Client: How does a binder grip a site where aromatic rings lie among charged side chains and exposed loop backbone? My target is an acyl-CoA transferase from Alphaproteobacteria, possibly a single domain.

Target sequence: MSKRLDVLTAVRALVKAALPAADVFGLEPGDEAPARISPGGRVVIRTGDMVETDVDLSPVFYWYDHRIPLEFTAPSEEALDAMFVAIGTAVDADRTLGGLCEWIEPTGPMTEDLHVAGGSSPRGGDTAIVASYGTPNPLT

Starting minibinder: SMSPEEVREIARLAREDEDALTRKVEEQGIDIVREALADPDLLSEEVQARLRAFIVRWNDAQR

Predicted complex (target, then binder):
């Protein structure tokens, strides 16, 4: 497995551990979102993009920032905020993903404006984890 | 736990002689670097970043 997939797998594990009541999708075949969200909410993890940030020489080692999008759906604004706090707390507890990364950094969230609606509506929001790591070859 | 003297030596090696740091880790294990990072008050930001990058390269070499 590539380092990229190892990092994505570690991020998925971090999200699952931080949000045990949430449904976590993405990164696996057959991950299907149910029609209704569970009370613990939903997170979809996207593969995102890697940007080369530096290259060491002698020996060659490439460094990347890998932006890994997280797409949230929650039954309420309060539930959405609690999910963000849980992810932020989990990142603070392991800023290196056990040494896979030099650093991981969450982005500030983007959410919908609040509005008056008849009854409760699910709330959506997006953030990302930016993982900084390196490999001797970009494809391994 | 690691003494302040040991932490400062690891910090010095990270700045000045990464090959010597590698040999020290080969003899004593990667955990000496993790222990140094667990109490960062003895380490500059630059040294902390160097030690985190060292762990990334070390773990990659074990793949």
């Amino acid at each position: 497995m590539s380092k990229r997939l190892d990092v994505l797998t570690a991020v998925r594990a971090l999200v699952k551990a931080a949000l045990p009541a949430a449904d976590v999708f993405g990164l696996e075949p057959g991950d299907e979102a149910p029609a209704r969200i569970s009370p613990g909410g939903r997170v979809v993890i996207r593969t995102g993009d890697m940007v080369e940030t530096d290259v060491d020489l002698s020996p060659v080692f490439y460094w990347y920032d890998h932006r890994i999008p997280l797409e949230f759906t929650a039954p309420s604004e309060e539930a959405l905020d609690a999910m963000f706090v849980a992810i932020g707390t989990a990142v603070d507890a392991d800023r290196t993903l056990g040494g896979l990364c030099e650093w991981i950094e969450p982005t500030g969230p983007m959410t919908e404006d609040l509005h008056v609606a008849g009854g409760s509506s699910p709330r959506g929001g997006d953030t990302a984890i930016v993982a900084s790591y390196g490999t001797p070859n970009p494809l391994t | 736990s690691m003494s302040p003297e040991e932490v400062r030596e690891i910090a010095r090696l990270a700045r000045e002689d990464e090959d010597a740091l590698t040999r020290k880790v080969e003899e004593q294990g990667i955990d000496i670097v993790r222990e140094a990072l667990a109490d960062p008050d003895l380490l500059s930001e630059e040294v902390q970043a160097r030690l985190r990058a060292f762990i990334v390269r070390w773990n990659d070499a074990q793949r």

Consultant: It has to cover the rings while giving partners to the polar groups it shields from water. This design uses its fourth helix and tail. Every structure and binding outcome here is computed, not measured.

Client: Round one is D19E+R57K. Binder D19, in helix 2, has no steady target contact. R57, in helix 4, forms a salt bridge with target D56 and lies against target F61 and W63. Good or bad for binding?

Consultant: Good, by a large predicted margin, so this becomes the current lead. K57 keeps the same partners, E19 still has none, and binder D60 gains a salt bridge to target K3. Lysine may fit better, but neither change is tested alone.

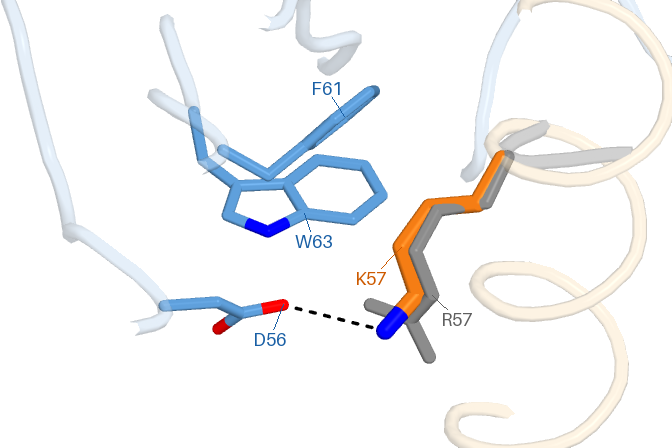
R57K beside target D56, F61 and W63, with the old side chain gray, the new one orange and target residues blue. Only one of the repeated predictions is pictured each time, with dashes for its possible hydrogen bonds; the description keeps to bonds found in a majority of the models.

Client: Binder D60 touches target F61 and pairs with K3. The tail's R63 contacts target K3, pairs with D6 and hydrogen-bonds to the M1 and T140 backbone. Is the binder improved by D60A+R63Q?

Consultant: It appears not; predicted binding worsens sharply, and no reliable pose emerges. Removing two charge pairs at once is a plausible cause.

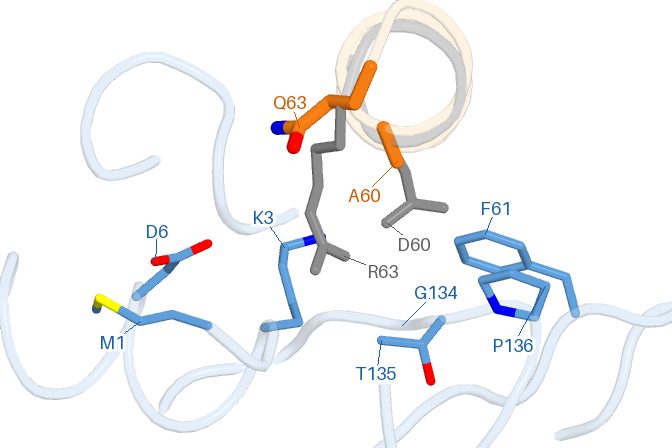
D60A+R63Q laid onto the earlier pose, near target M1, K3, D6 and F61.

Client: Binder V56 sits among target F61, W63, C101 and E102, while binder R63 pairs with target D6. Would V56Y+R63D bind more weakly than the current lead, or more strongly?

Consultant: Far more weakly, the prediction says, with no dependable placement. Tyrosine may crowd the valine's space, and aspartate may repel target D6.

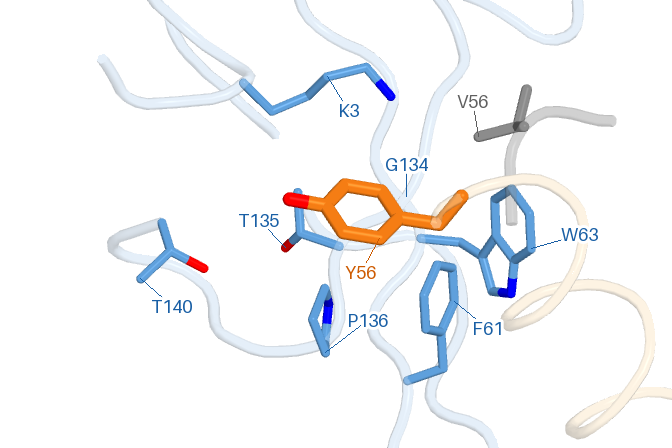
V56Y near target F61, W63 and P136.

Client: Binder I55, in helix 4, only grazes target G99. Is I55H good or bad for binding?

Consultant: Bad, with a large predicted loss. H55 rests against G99, and binder N59 gains a hydrogen bond to the target's G98 backbone. However, binder R52 and D60 lose their salt bridges to target E102 and K3. Closer contact at this loop may disturb more valuable pairings.

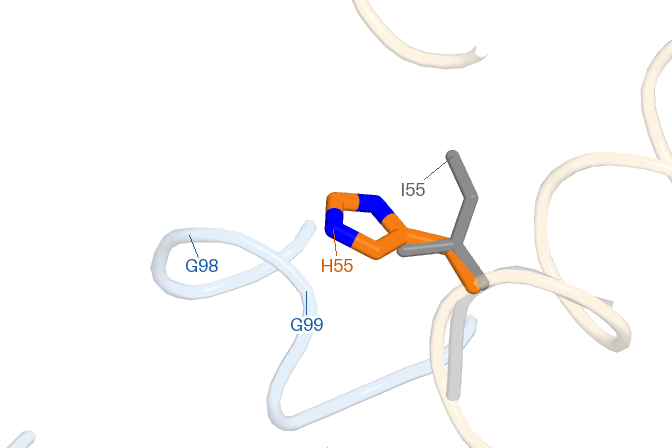
I55H beside target G98 and G99.

Client: Binder R52 lies against target T96, E102 and W103, bonding to both the charge and backbone of E102. Binder K57 meets target D56, F61 and W63. Does R52Y+K57H improve things?

Consultant: Apparently not; it is predicted to be far worse, with no trustworthy pose. Neither ring is likely to supply the positive charge that suits those two target acids.

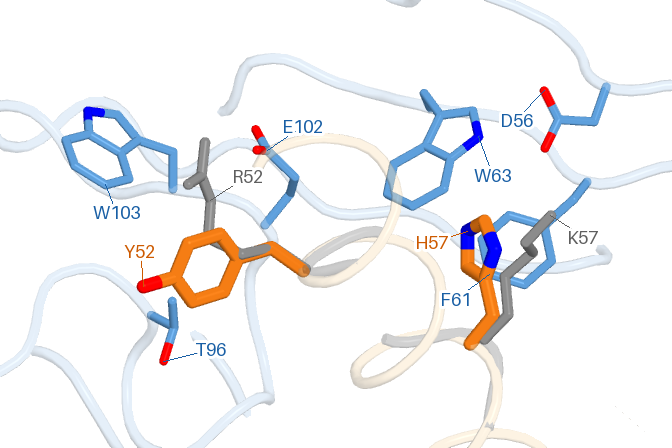
R52Y+K57H laid onto the earlier pose, near target D56, F61, W63, T96, E102 and W103.

Client: Binder A49, in helix 4, hardly reaches target E102. Would A49K bind more weakly or more strongly?

Consultant: More strongly, by prediction, so A49K joins the current lead. K49 lies against E102, although binder D60 loses its salt bridge to target K3. Added reach and a positive charge near an acid probably help, though no new salt bridge appears.

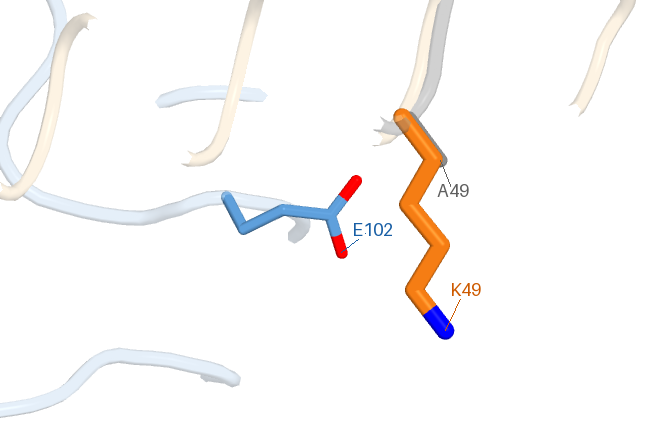
A49K beside target E102.

Client: One helical turn along, binder A53 rests on target W63. Good or bad for binding: A53Q?

Consultant: Bad, according to the prediction. Q53 touches both W63 and target E102, so lost contacts don't explain it. A small side chain may simply sit more comfortably against the ring.

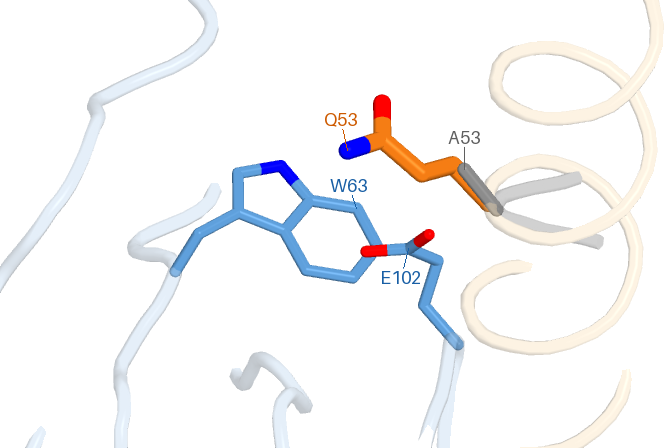
A53Q beside target W63 and E102.

Client: Binder I55 skims target G99, and V56 nestles among target F61, W63, C101 and E102. Is the binder improved by I55V+V56F?

Consultant: It appears not; computed binding falls steeply, and the pose is uncertain. Phenylalanine may be too bulky, but this round cannot separate the changes.

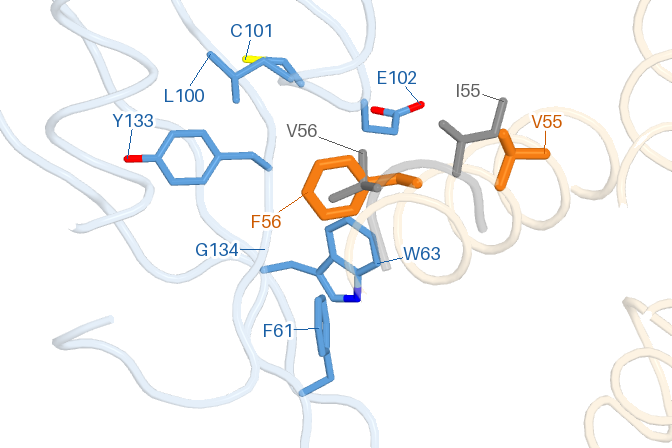
I55V+V56F near target F61, W63, C101 and E102.

Client: Binder V56 has those same neighbours, and D60 touches target F61. Would V56E+D60A be weaker or stronger?

Consultant: Much weaker is the expectation, with no convincing pose. Glutamate would put a negative charge in a largely nonpolar spot beside target E102, and trimming D60 may add to the cost.

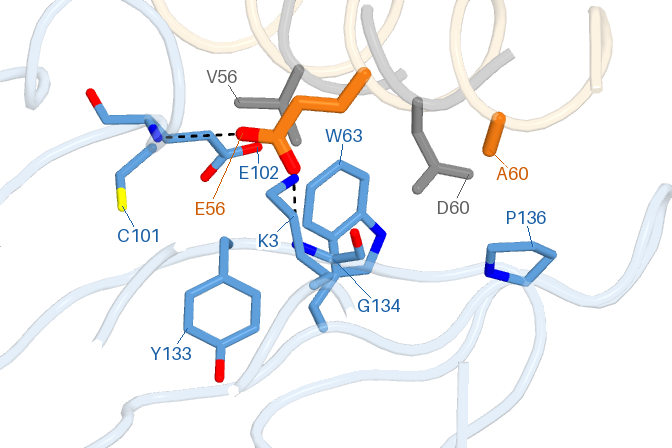
V56E+D60A near target K3, W63, C101 and E102.

Client: Binder K57 pairs with target D56 and lies across F61 and W63. Is K57N good or bad?

Consultant: Bad; the predicted drop is large, and the binder finds no clear placement. Asparagine is short and neutral, so it probably replaces neither the charge pair nor the hydrocarbon stretch over the rings.

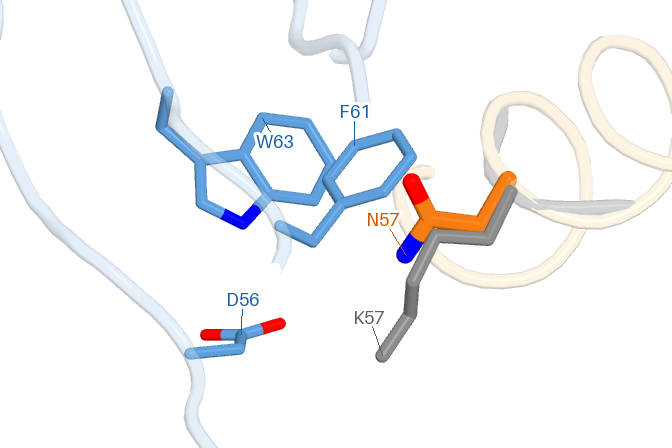
K57N laid onto the earlier pose, beside target D56, F61 and W63.

Client: Does K57I, replacing that same lysine between the acid and the rings, improve the binder?

Consultant: Seemingly not; modelled binding is far worse, without a reliable pose. Isoleucine is hydrophobic, but it cannot pair with target D56, and its branched shape may fit poorly.

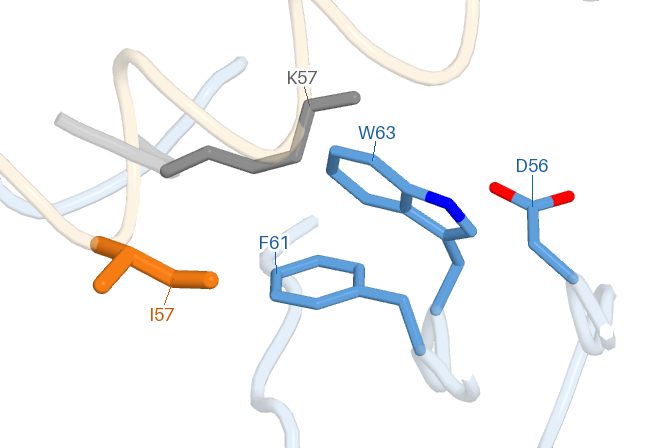
K57I beside target D56, F61 and W63.

Client: Binder I55 just brushes target G99. Would I55V alone be weaker or stronger than the current lead?

Consultant: Probably neither; the predictions are roughly equal, and the current lead keeps I55. Valine brushes G99 just as lightly. This points to V56F as the likely source of the loss in I55V+V56F.

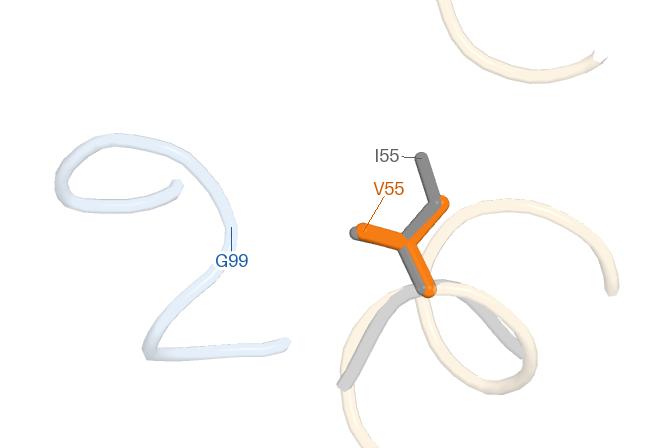
I55V beside target G99.

Client: K57L replaces the lysine that meets target D56, F61 and W63. Good or bad for binding?

Consultant: Bad, by a wide computed margin. The pose shifts, leaving L57 against target F61 and P136. Binder K49 leaves target E102 to pair with target D56, binder R50 hydrogen-bonds to target S58, and binder R52 loses its packing and backbone bond with E102. That suggests a positive residue at 57 helps hold the helix in register.

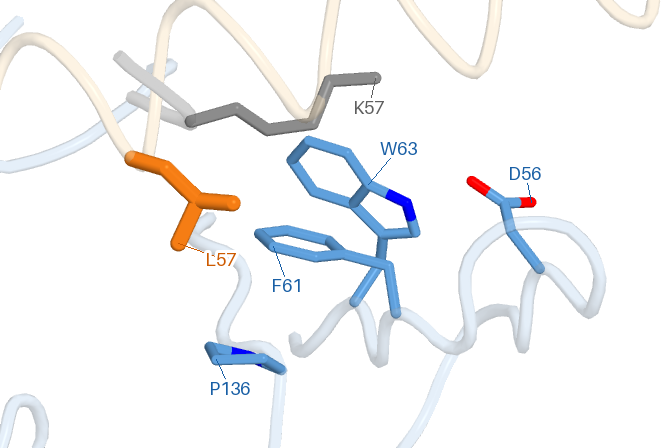
K57L near target D56, F61, W63 and P136.

Client: Binder R52 engages target T96, E102 and W103, and N59 hydrogen-bonds to the target's G99 backbone. Is R52S+N59L an improvement?

Consultant: It appears not; predicted binding is much poorer, and no pose is credible. Serine lacks arginine's reach and charge, and leucine's side chain cannot hydrogen-bond. Either could be responsible.

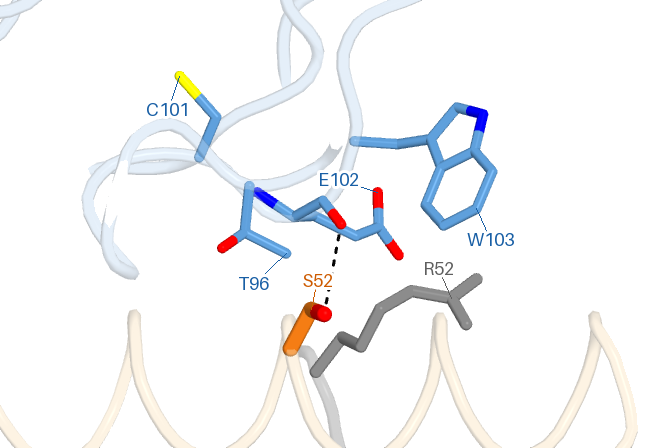
R52S near target T96, C101, E102 and W103.

Client: Binder D60, near the end of helix 4, touches target F61. Would D60Y bind more weakly or more strongly?

Consultant: More strongly, as modelled, so D60Y enters the current lead. Y60 contacts target K3, T135, P136 and T140, and hydrogen-bonds to both the side chain and backbone of T140. Binder R63 no longer rests on K3. The ring probably covers surface beyond aspartate's reach while its hydroxyl finds polar partners.

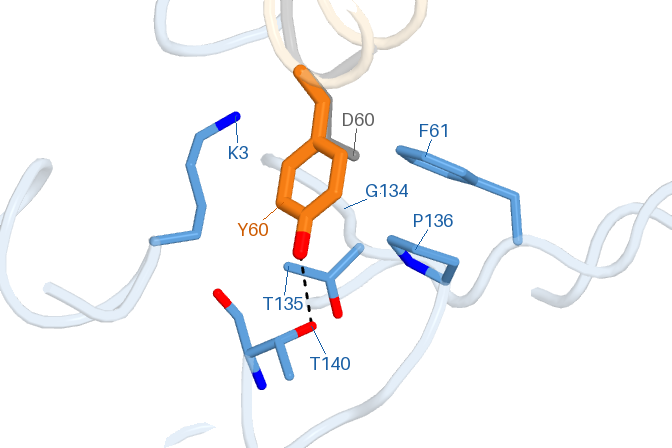
D60Y among target K3, F61, T135, P136 and T140.

Client: Binder V56 now sits against target W63, C101 and E102. Good or bad for binding: V56A?

Consultant: Bad, with a steep predicted decline and no settled pose. Alanine probably leaves a gap. Since the larger replacements also fare badly, though always alongside another change, this spot seems to need a close fit.

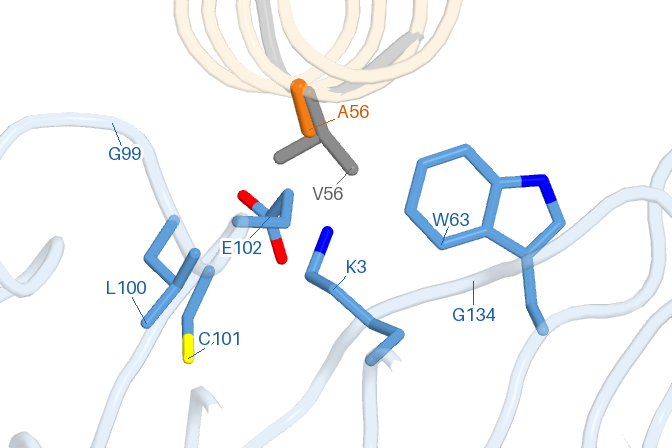
V56A laid onto the earlier pose, near target W63, C101 and E102.

Client: Which design ranks highest overall?

Consultant: The one carrying D19E+A49K+R57K+D60Y. It is predicted to bind far better than the start, and its interface is modelled with confidence.

Final sequence: SMSPEEVREIARLAREDEEALTRKVEEQGIDIVREALADPDLLSEEVQKRLRAFIVKWNYAQR

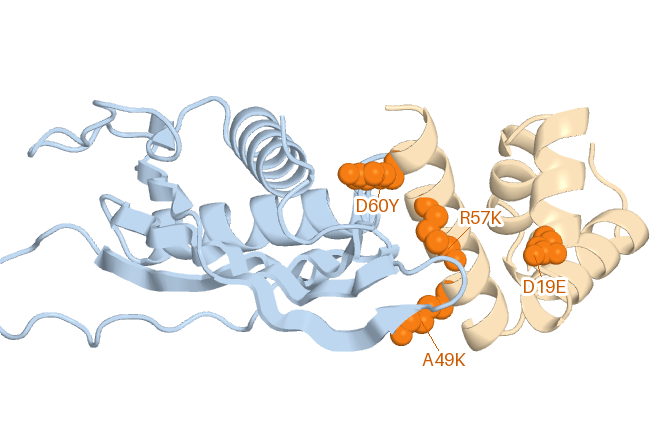
The whole final complex, with the target pale blue, the binder pale orange and side chains that differ from the start as orange spheres.

Client: So what does this target want from a binder?

Consultant: The predictions favor a helix with a compact nonpolar centre: valine at 56 and alanine at 53, both against target W63. Long positive side chains flank it, with K57 reaching over the rings to target D56, and R52 and K49 beside target E102.

At binder position 60 they favor tyrosine, which offers packing and hydrogen bonds around target T140. Binder N59 and R63 bond to target loop backbone, and R63 pairs with target D6, though neither is tested alone. Position 55 accepts isoleucine or valine.

They argue against histidine at 55, glutamine at 53, uncharged replacements at 57 and shrinking 56. On the less direct evidence of paired changes, also avoid rings or an acid at 56, and keep the arginines at 52 and 63.